The target is a bacterial Imm33 domain-containing immunity protein, possibly just one domain of it. Its binding site spans strands bearing hydrophobic and aromatic side chains, along with loops and helical positions rich in acidic residues. The binder is a nanobody, and numbering runs sequentially along each chain rather than following an antibody scheme. All structures and binding effects here are computed predictions, not measurements.

Target sequence: MSKKFKLRADEIKDVAKGCGGCIATDMITVHGKKVGYMYRDEPRNDMDSGWCFMWGKESEKYMDDPSNHEIYDVNTIANYSPDIVEFLDAPYGSAFERNAEGKLVEIDD

Starting nanobody: QVQLQESGGGLVQPGGSLRLSCAASGSVSSFLFTGWYRQPPGKQREWVATIIVIGIASYADSVKGRFAISRDNAKNTVYLQMNDLKPEDTAVYYCNALKLKRLSWGQGTQVTVSS

Structure prediction before any mutation:
Amino acid sequence: MSKKFKLRADEIKDVAKGCGGCIATDMITVHGKKVGYMYRDEPRNDMDSGWCFMWGKESEKYMDDPSNHEIYDVNTIANYSPDIVEFLDAPYGSAFERNAEGKLVEIDD
Amino acid sequence: QVQLQESGGGLVQPGGSLRLSCAASGSVSSFLFTGWYRQPPGKQREWVATIIVIGIASYADSVKGRFAISRDNAKNTVYLQMNDLKPEDTAVYYCNALKLKRLSWGQGTQVTVSS
């Protein structure tokens, strides 16, 4: 099935090109939500950034459905949530969460 | 936070097989990713395998073709099937998972490959 993305391919700008691939929930790309949680895992290959992005308010049932997720270019996610760009070089194992003021801040495990 | 418990480690001869289990206190189908790491004696912990929520598995070059990661949603368990084991596979094996903005690690299970 084709997903109906909020941004068309011709609307995607080069704001984080060359950062590699990531996994993200469709709350960002299909529903237009900003990244509310991001975690950098070890890259699984040379094309993988290690980043995982989610809205941060997904229900457990939403997360249980694999079709609600996709592999994207990090640049694509950065078009939906440009404020991730300043954190993309963070070390593996880093996590950020959007606080009540709407700003992504680093969090500890 | 999900709790993870590894089992299935032990002593095995070179060329042998083991299946490690990572039992979760909740559903494994919502893990954005889950994977296995190992720490050989005197060395840093190293990545072994990952399976992501959409079912794609990835492996370190040193284990590719010999190890297979899988999930059993009905049993809330992630497995690492290890075949053709070699002495260099000797390590404490850990599982981890990211669920609902929380990264969890297991306690580890010892795998020893020796004659």

Each trial makes substitutions in the running best, initially this nanobody, and is compared with it.

What does Ile56Thr + Ser58Asp do in CDR2? It is predicted to diminish binding sharply. Originally, Ile56 grazes the target's Ile71 and Ser58 rests against the target's Arg44. The variant has no reliable pose, so its contacts cannot be read, and neither substitution can be singled out.

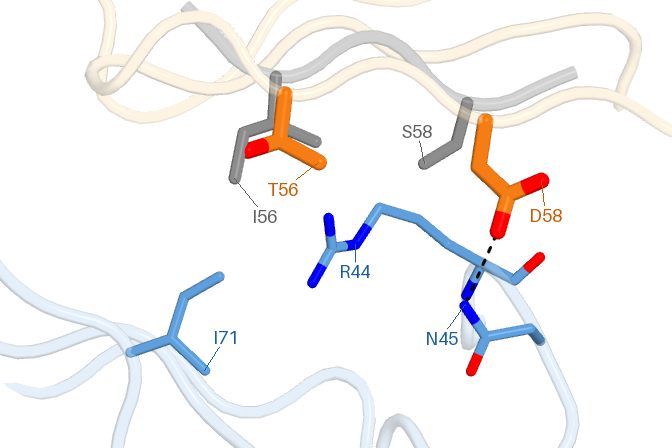
Ile56Thr + Ser58Asp near target Arg44, Asn45 and Ile71, with old side chains in gray, new ones in orange and target residues in blue. These views use one predicted model apiece and draw its polar contacts as dashes; the description keeps to bonds found in a majority of the models.

How does Ser58Leu fare? It ranks lower. Leucine still meets the target's Arg44, but the binder's Ile52 loses that arginine, its framework Tyr37 leaves target Glu42, and its Leu98 leaves target Tyr37. The extra bulk may disturb how the neighbors sit.

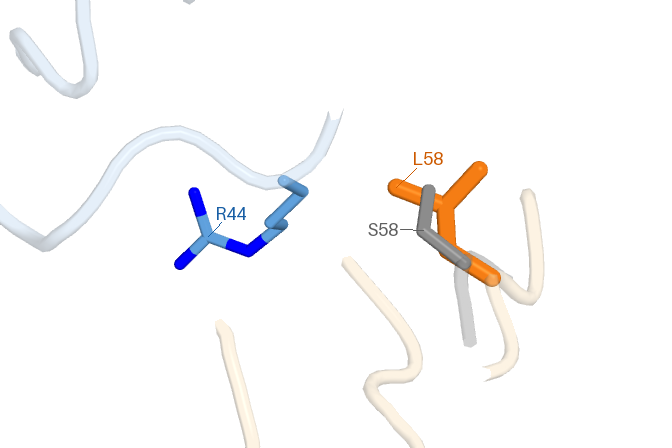
Ser58Leu beside target Arg44.

What about Leu32Met in CDR1 with Lys101Glu in CDR3? The pair is far inferior by the score, and no dependable pose emerges. Before the change, Leu32 contacts target Ile23 and Cys52. Lys101 lies against target Tyr37 and Met54, hydrogen-bonds to the Gly56 backbone and forms a salt bridge with Glu97. Glutamate would put like charges together there, a plausible cause that this trial does not isolate.

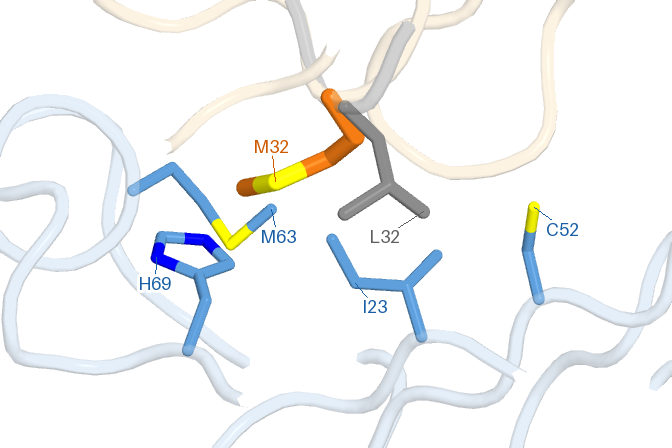
Leu32Met, laid onto the earlier design's pose, with target Ile23, Cys52, Met63 and His69.

What follows from Ser30His + Ile52Glu? This is expected to hurt greatly, leaving the pose uncertain. Ser30 in CDR1 normally nestles against target Met63 and Asp64, with a backbone hydrogen bond to the latter, while Ile52 in CDR2 touches target Ile23, Arg44 and Ile71. Crowding at the first position or a charge among hydrophobic groups at the second could be responsible.

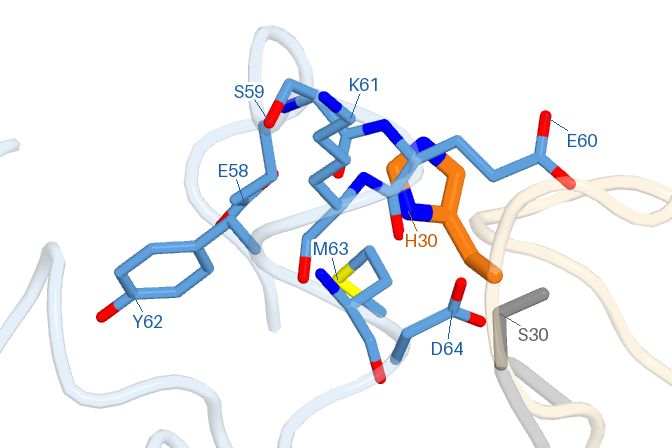
Ser30His, laid onto the earlier design's pose, near target Glu60, Met63 and Asp64.

What does Leu32Met do alone? It is predicted to boost binding and joins the running best. Methionine keeps target Ile23 and Cys52 and also reaches Met54 and His69, although the binder's Tyr37 slips off target Glu42. A longer, flexible chain seems to suit this largely hydrophobic patch. The result also points to Lys101Glu as the liability in the earlier pair.

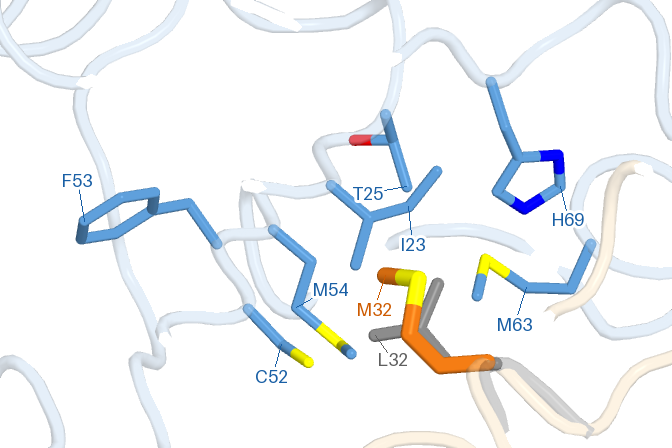
Leu32Met among target Ile23, Cys52, Met54 and His69.

How does CDR3 respond to Arg102Ser + Leu103Val? The pair ranks higher, and both substitutions are carried forward. Arg102 has no stable partner, whereas serine brushes target Tyr37 and Asp109. Valine retains leucine's contact with target Tyr39, though the binder's Leu98 loses its own. Smaller side chains may let the loop settle better, but the credit cannot be divided.

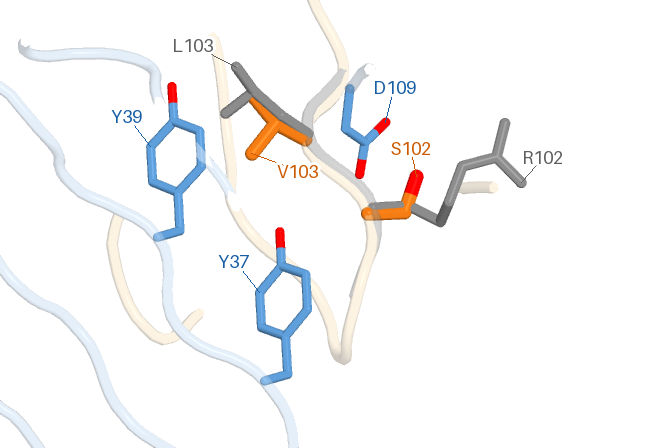
Arg102Ser + Leu103Val near target Tyr37, Tyr39 and Asp109.

What is the effect of Ile52Phe? It is inferior by the score. The ring keeps target Ile23 and Arg44 but gives up Ile71, while the binder's Met32 regains a lapsed contact with target His69. A branched aliphatic chain apparently fits here better than a flat ring.

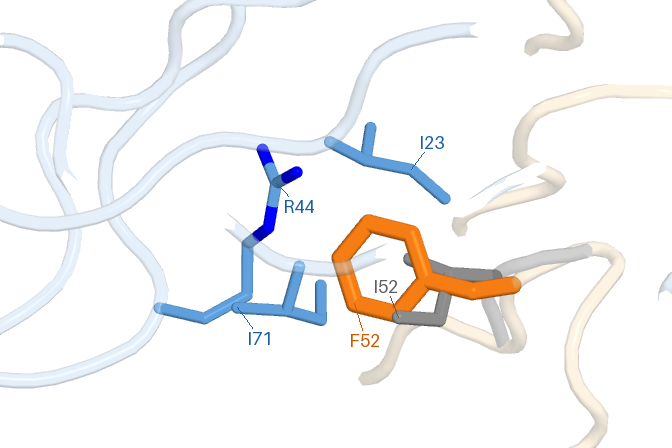
Ile52Phe with target Ile23, Arg44 and Ile71.

And Leu98Ile in CDR3? It is predicted to diminish binding severely. In the running best, Leu98 sits against target Tyr37 and Cys52, but the variant cannot be placed with confidence. Since the two residues are isomers, shape is the likely issue: isoleucine branches closer to the backbone.

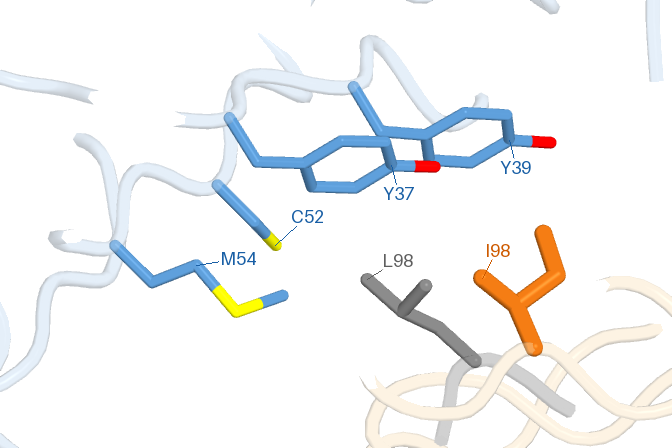
Leu98Ile near target Tyr37, Tyr39, Cys52 and Met54.

Where does Val53Ile + Ala57Ile leave the design? This CDR2 pair is expected to help, and the variant becomes the running best. Position 53 touches target His69 before and after, and position 57 has no lasting target contact in either form. The contacts do not explain the gain or assign it to one substitution.

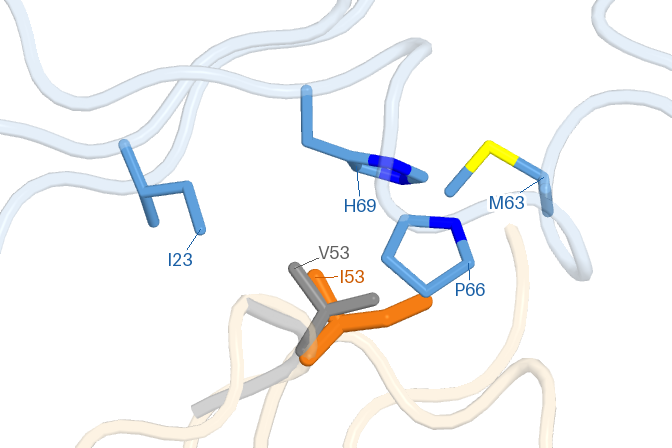
Val53Ile near target Ile23, Met63, Pro66 and His69.

What happens with Ser30Lys + Val103Lys? It ranks much lower. Lys30 still touches target Asp64 but lacks serine's backbone hydrogen bond and its contact with Met63. Lys103 stays on target Tyr39 and hydrogen-bonds to it, but loses the packing and backbone hydrogen bond that valine now makes with Asp109. The binder's Ile53 gains target Asp64, while its Tyr37 loses a restored contact with Glu42. Neither lysine forms a salt bridge, suggesting that close fit matters more here than opposite charge.

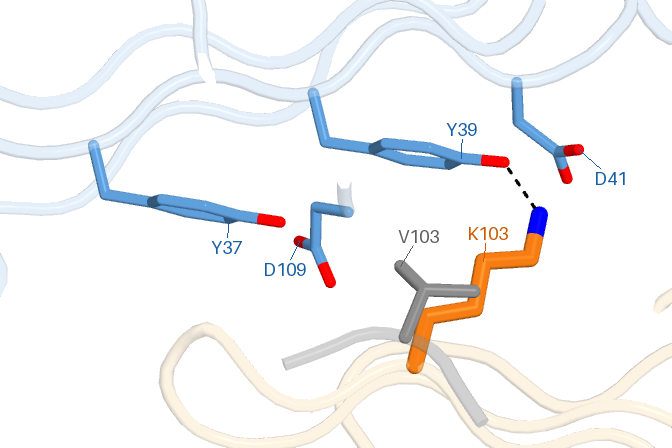
Val103Lys near target Tyr37, Tyr39, Asp41 and Asp109.

How does Thr34Ala in CDR1 compare? It is expected to hurt. Neither side chain holds a contact with the target. Elsewhere, the binder's Ser27 gains a hydrogen bond to target Glu60 and its Lys99 a salt bridge to Asp64, while its Ser30 loses Met63. Threonine may support the loop's shape, an indirect role that the contacts cannot confirm.

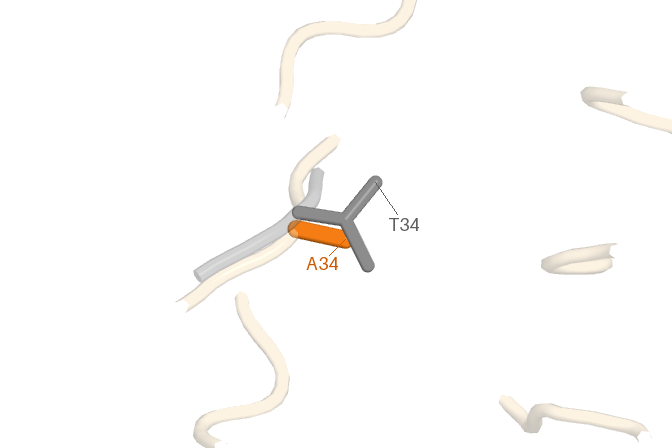
Thr34Ala, with no target residue close enough to draw.

What comes of Leu98Ile + Val103Asp? The variant is greatly inferior by the score and has no trustworthy pose. Leu98Ile alone already has that effect, presumably by spoiling the fit against target Tyr37 and Cys52. Aspartate replaces a valine touching target Tyr39 and Asp109 and might repel the latter, but its share is unknown.

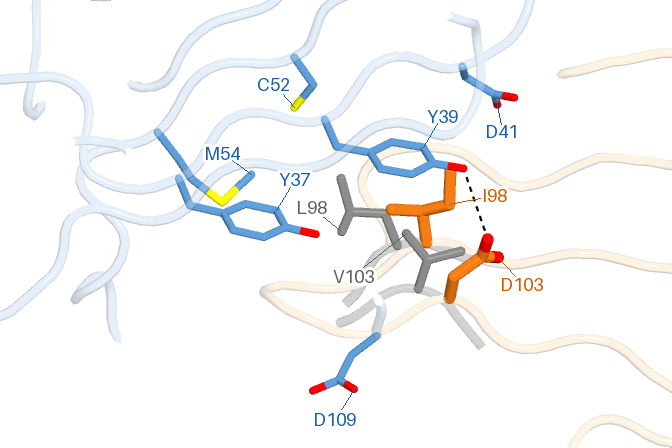
Leu98Ile + Val103Asp near target Tyr37, Tyr39, Cys52 and Asp109.

How about Ser29Ile + Phe33Tyr in CDR1? Together they are predicted to diminish binding substantially. Ile29 touches target Asp64 but cannot supply serine's hydrogen bond. Tyr33 keeps phenylalanine's contacts with target Tyr39, Asp41 and Cys52. The binder's Ser30, Tyr37 and Ile52 also part from target Met63, Glu42 and Arg44, respectively. Either the hydroxyl removed or the one added could unsettle the interface.

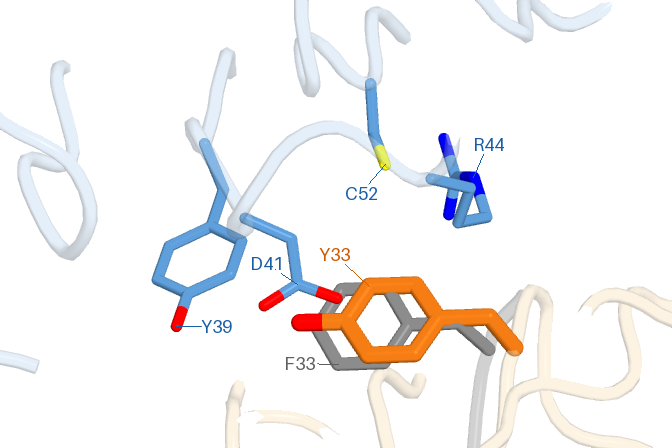
Phe33Tyr with target Tyr39, Asp41, Arg44 and Cys52.

What does Phe33Thr + Ile53Leu bring? It ranks far lower. Thr33 hydrogen-bonds to target Asp41 but gives up the ring's packing against Tyr39, Asp41 and Cys52. Leu53 keeps target His69 and adds Pro66. The binder's Leu98 picks up target Tyr39, while its Ser29 loses the hydrogen bond to Asp64. Removing the ring is a likely cause, though it is not tested alone.

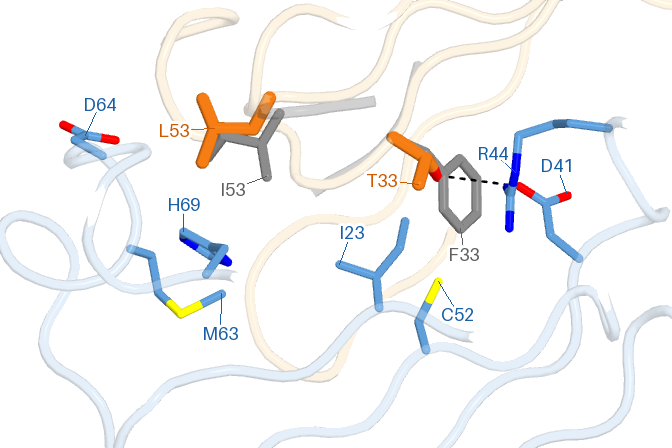
Phe33Thr + Ile53Leu near target Asp41, Cys52, Asp64 and His69.

What does Ser58Asp do by itself? It is expected to hurt. Despite its opposite charge, aspartate only skims target Arg44, along with Asn45, and forms no salt bridge. The binder's Ile52 also loses Arg44, so the packing around that arginine appears to loosen.

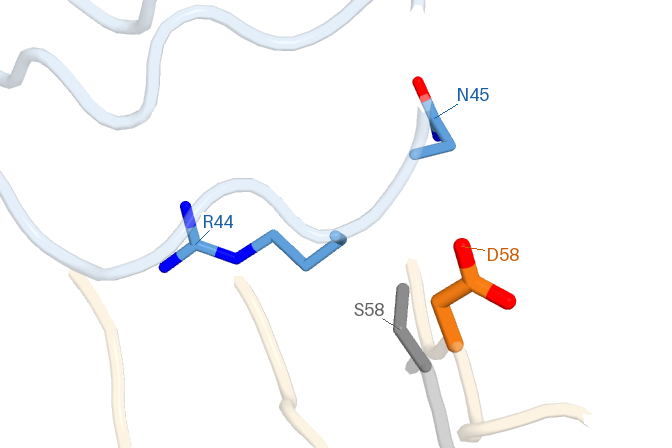
Ser58Asp beside target Arg44 and Asn45.

How does Ser58Leu fare in the current running best? It is again inferior by the score. Leucine touches target Arg44 as serine does, but the binder's Ile52 once more loses it. Aspartate and leucine share this effect, which suggests that small serine best lets its neighbors gather around the arginine.

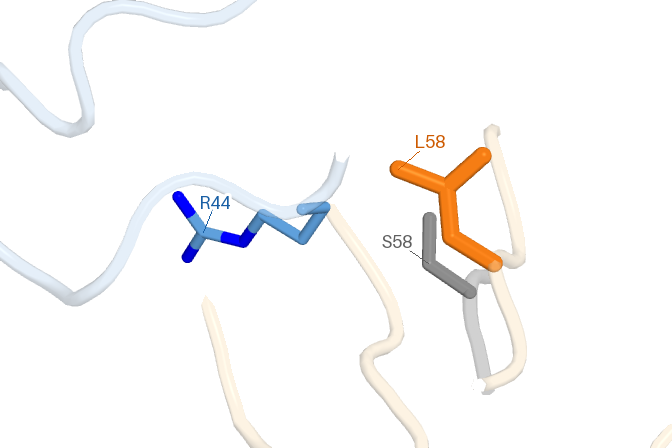
Ser58Leu next to target Arg44.

The best design overall carries Leu32Met + Val53Ile + Ala57Ile + Arg102Ser + Leu103Val. It ranks far higher than the start, and its interface is predicted with confidence.

Final nanobody: QVQLQESGGGLVQPGGSLRLSCAASGSVSSFMFTGWYRQPPGKQREWVATIIIIGIISYADSVKGRFAISRDNAKNTVYLQMNDLKPEDTAVYYCNALKLKSVSWGQGTQVTVSS

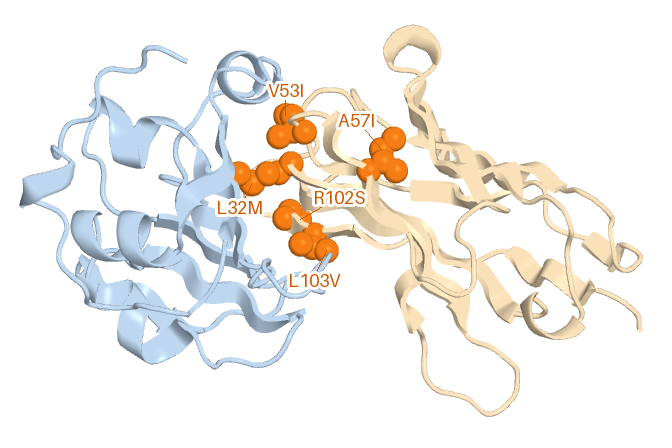
The final complex, with the target in pale blue, the binder in pale orange and side chains that differ from the start as orange spheres.

So what does this target want from a binder? The predictions favor a closely fitted hydrophobic center. That means flexible Met32, which ends up against target Ile23, Ala24 and Met54; aromatic Phe33 on target Tyr39, Asp41 and Cys52; and Leu98 on target Tyr37 and Cys52. In CDR2, aliphatic Ile52, Ile53 and Ile54 cover target Ile23, Arg44, His69 and Ile71.

Around that center, the favored binder keeps small Ser29 and Ser30 hydrogen-bonded to target Asp64, and compact Val103 beside target Tyr39 and Asp109. Its Lys99 and Lys101 pair with target Glu60 and Glu97. Its framework Tyr37 hydrogen-bonds to target Asp41, while its Trp47, Thr50 and Ser58 rest against target Arg44.

The predictions disfavor isoleucine at binder position 98, phenylalanine at 52, alanine at 34, leucine or aspartate at 58 and, less directly, glutamate at 101. They also caution against adding a charge merely because an opposite one lies nearby, since the existing fit may be worth more.